Target, a thioesterase from Pseudomonadota: MNDTLTYRGAVYPWHCDHMGHMNVMWYVGKFDEATWQLFSLLGLAPSRLRAEGAGMAAVEQRIEYRRELHAGDVLSIHSRVLELKDKSIEFRHEMRNDETGEIAAVTTLVGVHLDTLARRARAFPADIRERIDAWRAAEARE

Starting design, a 65-residue minibinder: SVHYWKYKKKKYYVTIQPSEYFEEPDGEPKDFVAKSLEEFLKIVKKHGFSVLFLDMADIEYDEDD

Folding the sequences together gives this model.
Amino acid sequence: MNDTLTYRGAVYPWHCDHMGHMNVMWYVGKFDEATWQLFSLLGLAPSRLRAEGAGMAAVEQRIEYRRELHAGDVLSIHSRVLELKDKSIEFRHEMRNDETGEIAAVTTLVGVHLDTLARRARAFPADIRERIDAWRAAEARE
Amino acid sequence: SVHYWKYKKKKYYVTIQPSEYFEEPDGEPKDFVAKSLEEFLKIVKKHGFSVLFLDMADIEYDEDD
């Protein structure tokens, strides 16, 4: 399957602890940025969610930290959809050191499509489901 | 390390495990249960989970949906 680029950046000194290693909170922050890039590509942009009284909430996450990153390192995140259900989506991000080619961290999340007033899971709109299904079908052909 | 959490029936189940990729002090798994978003956020602050939490409190959700 062919992952989509959802983040590209560098590690800055203020991302790091006194040992020069990027803090866990910045791994997480970059994954969070990648999540919204992915959602926007899938048609779940924040402006649309607000207009429809909807939101996305994380209800499950697994993160595995594999390699340290240091100030000056360059990294990218590539993402894929693992499963689409009626009211939830499971997706994965892989963070890679672009100089060494090694994976620095991976995360899998489950996001719930939410009715923000009722505070209840809500089915994805049909056009969003069709868009995601088509996007996943295109990934699978590679 | 491996960090894991799951929201179910208004509770947050959190697991922290040693990783094969880092040398971990005291490599025993640790489990927590938080009974509120506030309690969960204290665990998040201490252990570094995702902070992308759009409106998480008291969500009615069934994982089989």
């Amino acid at each position: 399957m062919n992952d989509t680029l959802t983040y590209r950046g560098a590690v800055y000194p203020w991302h790091c602890d006194h040992m020069g290693h990027m803090n866990v909170m910045w791994y997480v922050g970059k994954f969070d940025e990648a999540t919204w890039q992915l959602f926007s590509l899938l048609g779940l942009a924040p402006s649309r969610l607000r207009a429809e009284g909807a939101g996305m909430a994380a209800v499950e996450q697994r993160i595995e930290y594999r390699r340290e990153l240091h100030a000056g390192d360059v990294l990218s995140i590539h993402s894929r959809v693992l499963e689409l259900k009626d009211k939830s989506i499971e997706f994965r991000h892989e963070m890679r050191n672009d100089e060494t080619g090694e994976i620095a961290a991976v995360t899998t999340l489950v996001g719930v499509h939410l009715d923000t007033l009722a505070r209840r899971a809500r089915a994805f709109p049909a056009d969003i489901r069709e868009r995601i299904d088509a996007w996943r079908a295109a990934e699978a052909r590679e | 390390s491996v960090h894991y959490w799951k929201y179910k029936k208004k509770k947050y189940y959190v697991t922290i495990q040693p990783s094969e990729y880092f040398e971990e002090p005291d490599g025993e798994p640790k489990d927590f249960v938080a009974k509120s978003l506030e309690e969960f956020l204290k665990i998040v602050k201490k252990h570094g989970f995702s902070v992308l939490f759009l409106d998480m409190a008291d969500i009615e959700y069934d994982e089989d949906d």

The site centered on a target strand running from A57 to Y65. Around it lay the helical residues V24, M25, Y27, V28 and D32, a loop from R66 to E68, and a patch containing K87, V112, L114 and R119 to A121. The starting binder paired its first strand with the target's strand and reached the surrounding surface with loops.

All structures and binding outcomes here were computed, not measured. Each trial made one or more substitutions in the incumbent, the best design up to that point.

## Trial 1: Positions 5 and 48

With W to L at position 5 and G to I at position 48, predicted binding dropped. The binder's W5 had lain along target residues A58 to Q61 and made an extra hydrogen bond to Q61, whereas leucine kept only the backbone pairing. Isoleucine at 48 touched the target's V24, but glycine's backbone bond to target Y65 disappeared. Either loss could have been responsible.

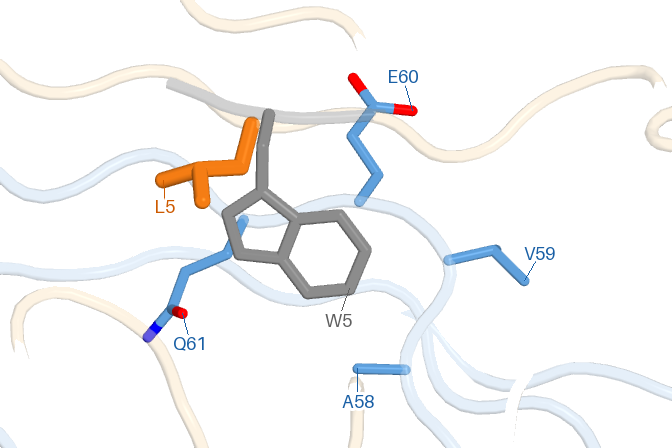
W to L at position 5 beside target A58 to Q61, with the old side chain gray, the new one orange and target residues blue. Throughout, dashed lines are the polar contacts of just the one model drawn; only those that persist from model to model count as bonds in the text.

## Trial 2: Position 54

Under L to V at position 54, the modelled interface became far weaker, and the binder had no reliable placement. Leucine had only grazed the target's M56 and A57, so the contacts did not explain the result. Valine, which branches close to the backbone, may have disturbed the loop's shape.

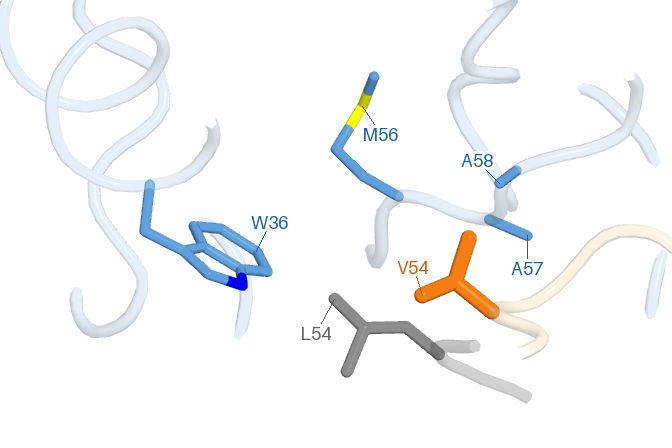
L to V at position 54, overlaid on the earlier pose near target W36, M56, A57 and A58.

## Trial 3: Position 55

Versus the incumbent, the variant with D to G at position 55 was predicted to be much the weaker binder. The aspartate had held the target's R119 through a salt bridge and a backbone hydrogen bond. Glycine removes the charge and makes a loop more flexible, and either effect might explain why no convincing complex emerged.

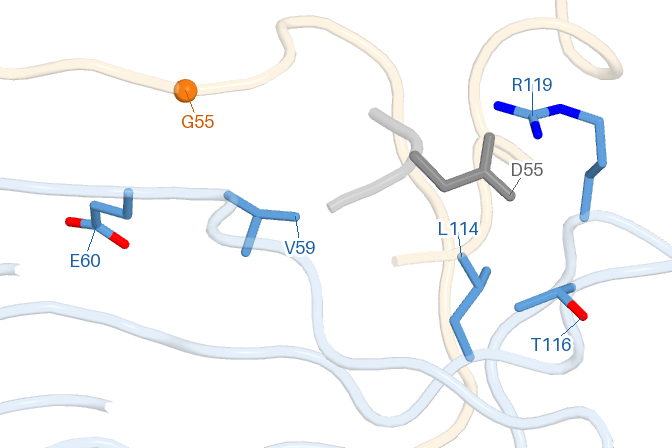
D to G at position 55, overlaid on the earlier pose near target V59, E60, L114 and R119.

## Trial 4: Position 21

The binder with Y to S at position 21 was expected to bind about as avidly as the incumbent. Tyrosine had rested against the target's E64 and R66, while serine only brushed E68. The neighboring binder residue F22 gained contact with target V24 and Y27, perhaps making up the difference. The tyrosine stayed.

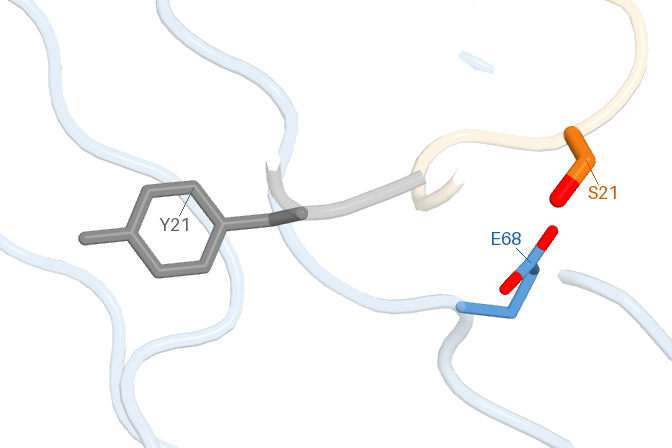
Y to S at position 21 near target E68, with the old binder overlaid on the new pose.

## Trial 5: Position 61

After Y to M at position 61, the computed grip was about as tight as before. Methionine covered the target's V59 and V112 just as tyrosine had, suggesting that this greasy spot did not require a ring. The binder's tail lost backbone bonds to target K85, D86 and K87 at no evident cost. The substitution was not kept.

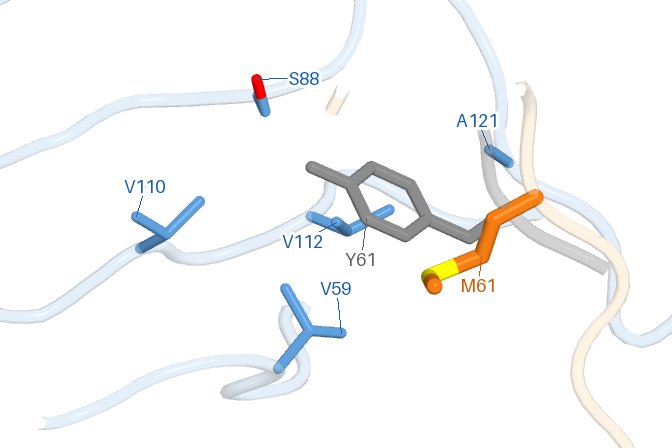
Y to M at position 61 among target V59, S88, V110, V112 and A121.

## Trial 6: Position 52

By the model's reckoning, L to R at position 52 made a far weaker binder, with no dependable bound arrangement. Leucine had nestled against the target's D32, T35 and W36. Although arginine could in principle pair with D32, its long, charged side chain may have been hard to accommodate there.

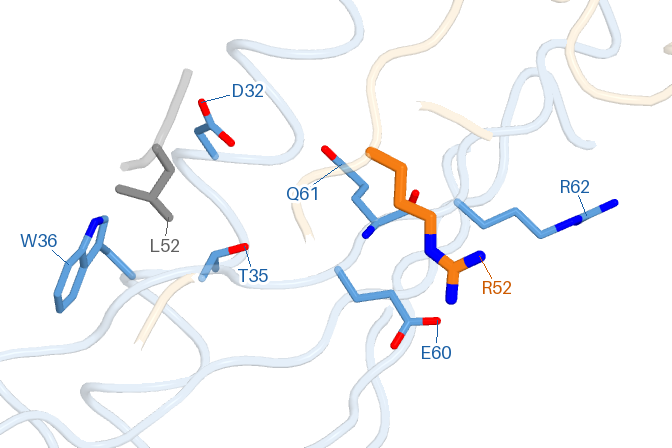
L to R at position 52, overlaid on the earlier pose near target D32, T35 and W36.

## Trial 7: Positions 1, 21 and 58

With S to N at position 1, Y to L at position 21 and D to E at position 58, predicted binding fell sharply. Asparagine kept the backbone bond to target Y65, leucine met Y65 instead of E64 and R66, and residue 58 still only skimmed target R119. Elsewhere, the binder's S50 lost hydrogen bonds to target D32 and Q61, and its L52 left target W36. No single culprit stood out.

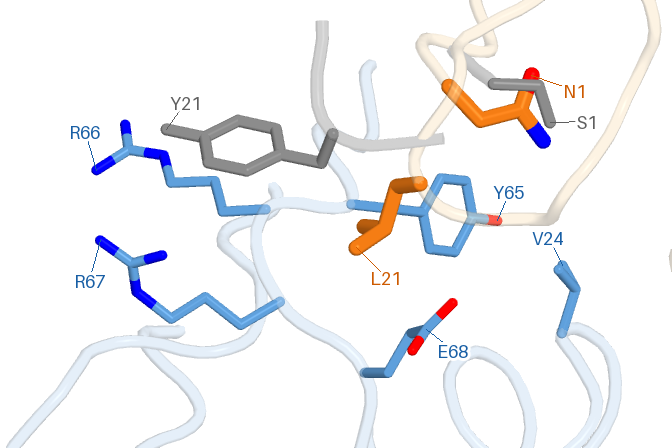
Y to L at position 21 and S to N at position 1 near target V24 and Y65 to E68, with the old binder overlaid on the new pose.

## Trial 8: Position 3

Under H to L at position 3, the predicted interface became stronger, and this variant became the incumbent. Leucine kept the backbone pairing with target I63 but gave up histidine's contact with Y65. The binder's F49 now met that tyrosine, and its S50 settled against target M25. A compact nonpolar side chain may have let the loop fit better.

The binder's S50 and L52 also lost the same contacts as in trial 7, so those losses alone were unlikely to explain that earlier drop.

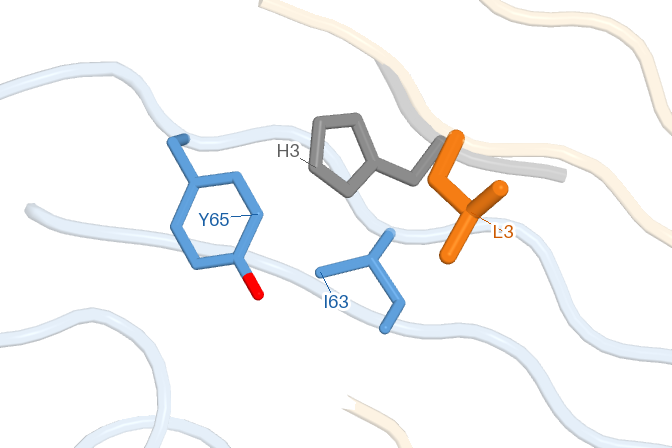
H to L at position 3 beside target I63 and Y65.

## Trial 9: Positions 1, 3 and 6

The variant with S to E at position 1, L to Y at position 3 and K to H at position 6 was predicted to be much the weaker binder. Its backbone bonds to target Y65 and I63 survived, tyrosine leaned on I63, and histidine touched target E60 as lysine had. However, the new contacts of binder F49 and S50 vanished. The larger ring at 3 may have displaced that loop, though the added acid and the lost lysine could also have mattered.

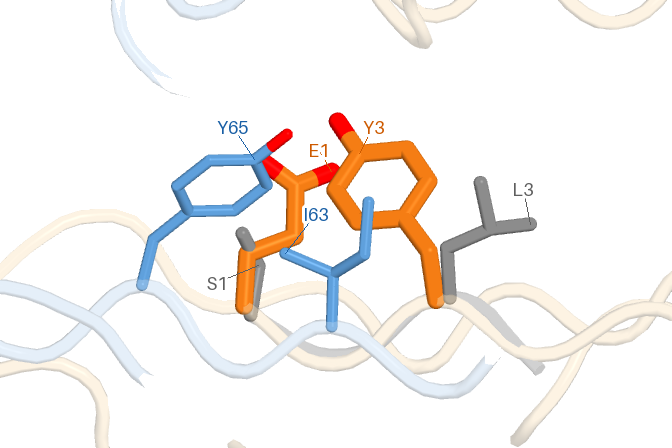
L to Y at position 3 and S to E at position 1 beside target I63 and Y65.

## Trial 10: Positions 5 and 50

The binder with W to M at position 5 and S to W at position 50 was expected to bind far less avidly, and it could not be placed with confidence. Methionine removed the broad ring that had covered target A58 to Q61, while tryptophan added considerable bulk where serine had met target M25. Their effects could not be separated.

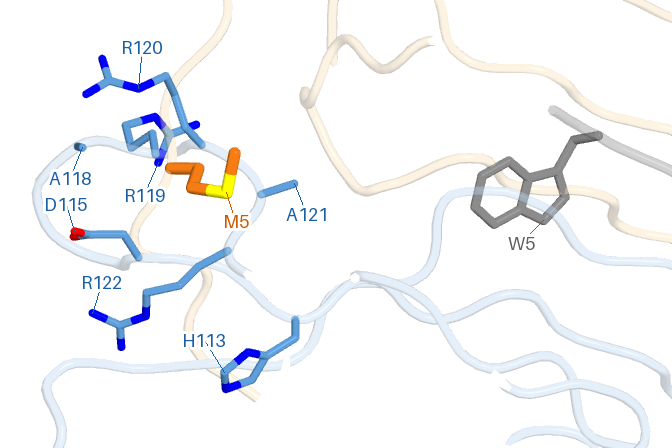
W to M at position 5, overlaid on the earlier pose, with target H113, D115 and A118 to R122 drawn.

## Trial 11: Positions 1 and 23

After S to G at position 1 and E to Y at position 23, the modelled grip was essentially unchanged. Glycine preserved the backbone bond to target Y65. Tyrosine reached the target's R66, where glutamate had made no lasting contact, and binder F22 picked up target Y27. The extra contact brought no clear benefit, and neither substitution was kept from this trial.

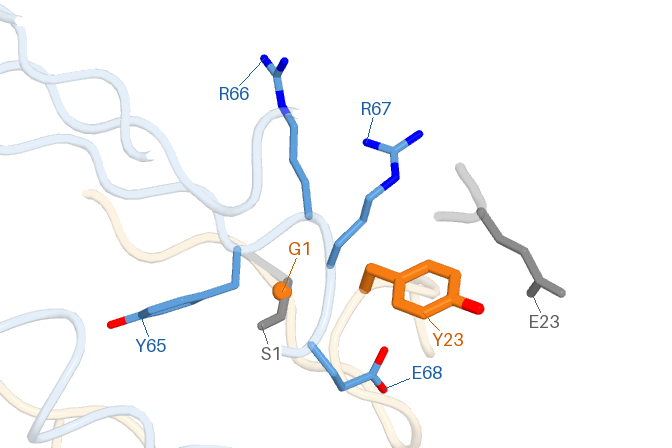
S to G at position 1 and E to Y at position 23 beside target Y65 to E68.

## Trial 12: Position 1

By the model's reckoning, S to G at position 1 alone gave about as good a binder as the incumbent, which stayed in place. The bond to target Y65 used only backbone atoms, so serine's side chain appeared dispensable. Binder F22 again reached target Y27. Read alongside trial 11, this suggested that tyrosine at 23 had also been roughly neutral.

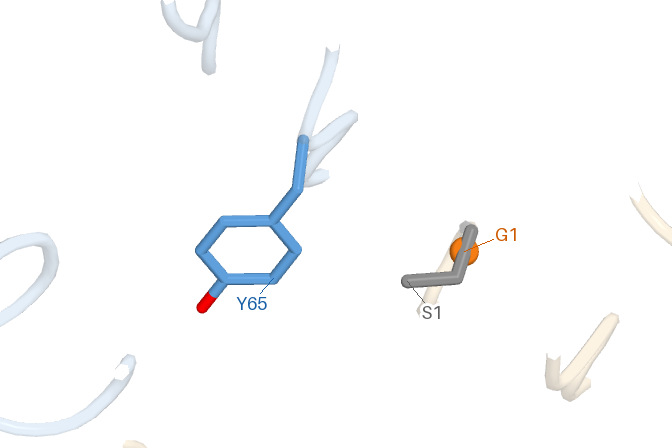
S to G at position 1 beside target Y65.

## Trial 13: Positions 50 and 61

With S to Y at position 50 and Y to W at position 61, predicted binding rose, and both substitutions were carried forward. Tyrosine at 50 extended serine's contact with target M25 to include V28. Tryptophan at 61 still covered target V59 and V112 and also reached S88. Each offered more ring surface to a largely nonpolar patch, a plausible source of the gain, but neither was tested alone.

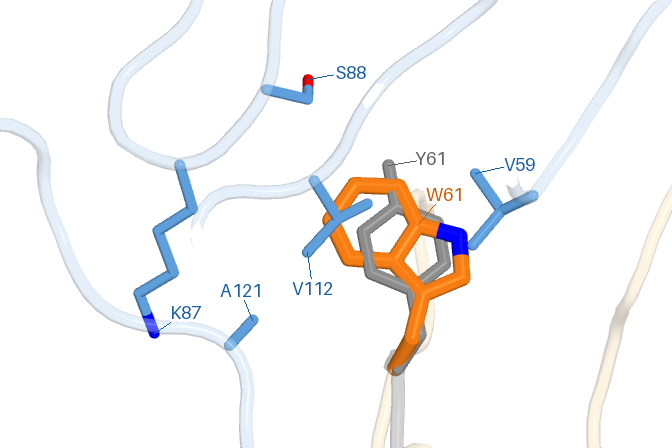
Y to W at position 61 among target V59, K87, S88, V112 and A121.

## Trial 14: Positions 49, 58 and 59

Under F to V at position 49, D to W at position 58 and I to W at position 59, the computed interface became far weaker. Valine lost phenylalanine's contact with target Y65. Tryptophan at 58 reached target L114 and R119, but the one at 59 gave up isoleucine's hold on L114. The binder's E60 also lost its backbone bond to target R119 and its salt bridge with R120, hinting that the adjacent bulky rings had distorted the loop.

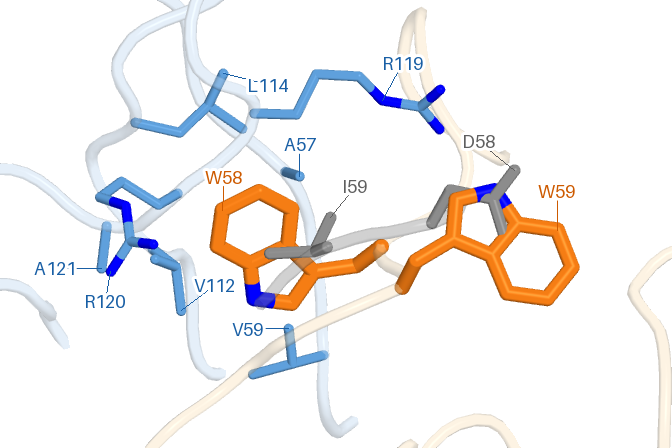
I to W at position 59 and D to W at position 58 near target V112, L114 and R119 to A121.

## Trial 15: Positions 5, 6 and 59

Versus the incumbent, the variant with W to V at position 5, K to Y at position 6 and I to D at position 59 was predicted to be the weaker binder. Valine met only Q61 of the target stretch that tryptophan had covered. Tyrosine kept lysine's contact with target E60, but aspartate, a poor partner for a greasy side chain, left target L114. Binder L3, which by now rested on target I63, lost that contact, and binder Y7 slipped off target V59. Reduced nonpolar packing was a plausible cause.

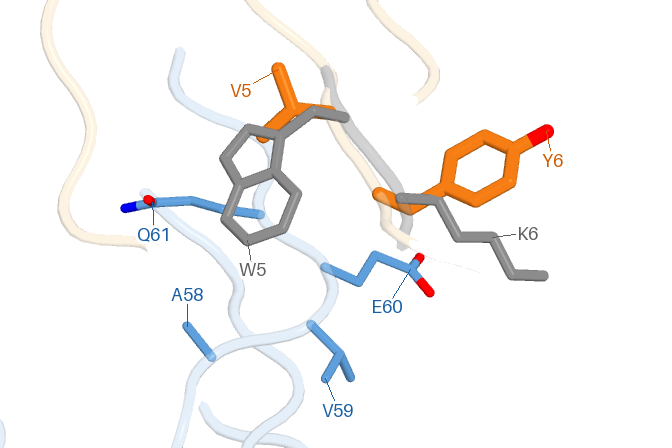
W to V at position 5 and K to Y at position 6 beside target A58 to Q61.

## Trial 16: Positions 7, 55 and 60

The binder with Y to T at position 7, D to E at position 55 and E to V at position 60 was expected to bind far less avidly, with no trustworthy position on the target. Threonine removed the ring that had lain on target V59, glutamate lengthened the acid paired with target R119, and valine removed the charge paired with target R120. Any of these could have contributed.

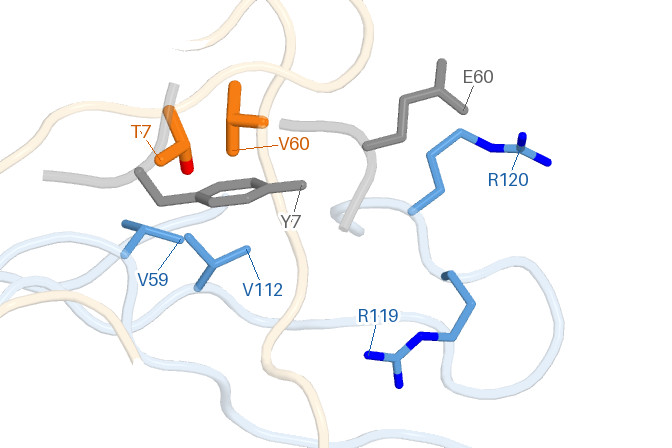
E to V at position 60 and Y to T at position 7, overlaid on the earlier pose near target V59, V112, R119 and R120.

## Trial 17: Positions 3 and 49

After L to E at position 3 and F to L at position 49, the predicted grip was much looser. Glutamate kept the backbone pairing with target I63 but traded leucine's packing there for contact and a hydrogen bond with Y65. Leucine at 49 failed to maintain phenylalanine's contact with that same tyrosine. A charged group may have been a poor replacement for nonpolar packing in this corner.

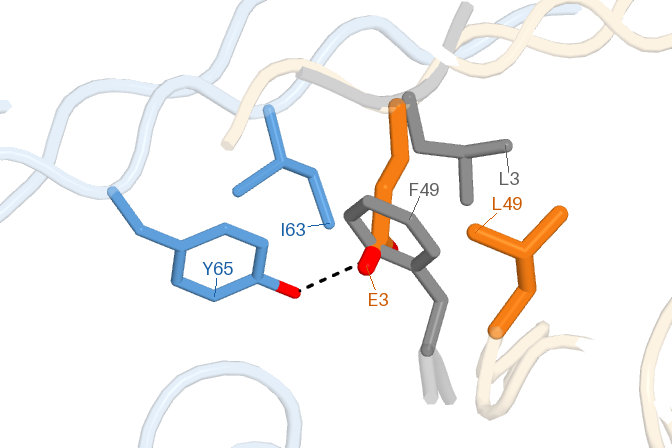
L to E at position 3 and F to L at position 49 beside target I63 and Y65.

## Trial 18: Positions 1, 22 and 52

By the model's reckoning, S to G at position 1, F to L at position 22 and L to Q at position 52 together bound about as well as the incumbent, and none was kept. Glycine again held the backbone bond to target Y65. Phenylalanine had touched target Y27 and Y65 to E68, yet leucine let all of that go without apparent cost. Glutamine lay against target D32 as leucine had, suggesting that position 52 could accept a neutral polar side chain, although arginine had fared badly in an earlier design.

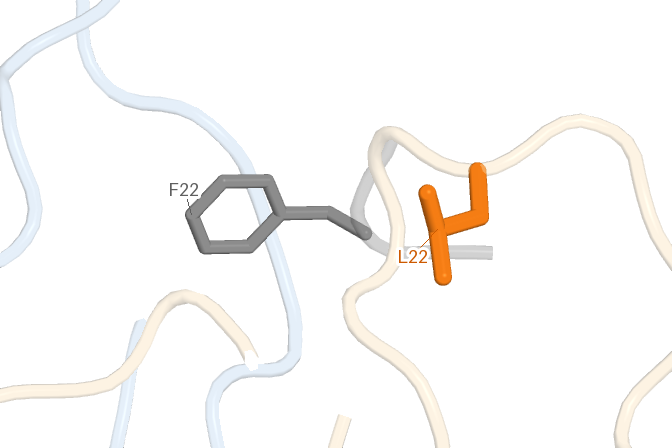
F to L at position 22, with the old binder overlaid on the new pose and no target residue near enough to draw.

## Trial 19: Positions 23, 53 and 60

With E to Y at position 23, F to V at position 53 and E to D at position 60, predicted binding rose, and all three were kept. Tyrosine again reached target R66, while valine gave up phenylalanine's contact with target A58. Aspartate retained the backbone bonds to target R119 and A121 and still touched R120, but lost the salt bridge. Binder L54 and I59 gained contact with target A57 and R120, respectively. The loop may have seated better, though no substitution could be credited individually.

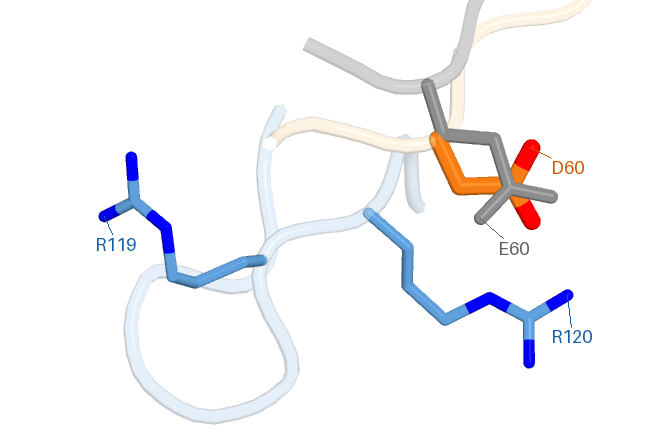
E to D at position 60 beside target R119 and R120.

## The resulting design

Trial 19 gave the best design overall: SVLYWKYKKKKYYVTIQPSEYFYEPDGEPKDFVAKSLEEFLKIVKKHGFYVLVLDMADIDWDEDD

It differed from the start by L3, Y23, Y50, V53, D60 and W61. It was predicted to bind far better than the starting design, with a confidently modelled interface.

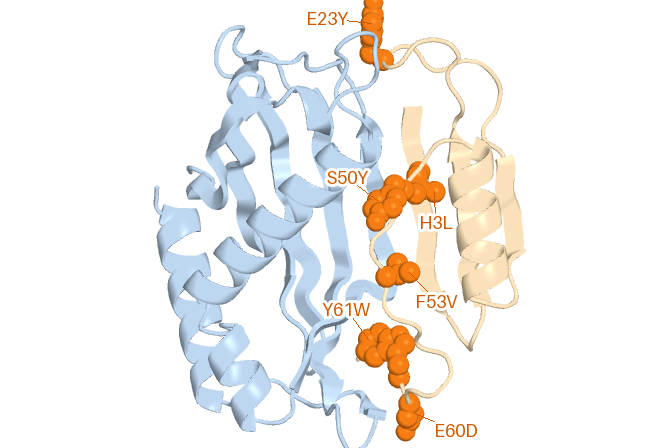
The whole final complex, with the target pale blue, the binder pale orange and the side chains that differ from the start as orange spheres.

## What this target wants

The predictions favored a binder strand paired through positions 1, 3, 5 and 7 with the target's Y65, I63, Q61 and V59. Position 1 appeared to need only its backbone, while position 3 did best with a compact, nonpolar leucine. The large aromatics W5 and Y7 are worth keeping, since every variant that replaced them lost predicted binding, though always alongside other substitutions.

In the loops, the predictions favored aromatics on the target's nonpolar patches: binder F49 on Y65, Y50 on M25 and V28, and W61 on V59 and V112. They also favored isoleucine at 59 against target L114, and a backbone at 60 able to bond with target R119 and A121. The salt bridge to target R120 proved dispensable in the model, and binder positions 21 and 22 tolerated smaller side chains.

The clearest things to avoid were arginine at 52, valine at 54 and glycine at 55, each of which alone cut predicted binding sharply, so leucine at 52 and 54 and aspartate at 55 are the safer choices. Evidence from combined substitutions also argued against tyrosine or glutamate at 3, smaller residues at 49, and paired tryptophans at 58 and 59.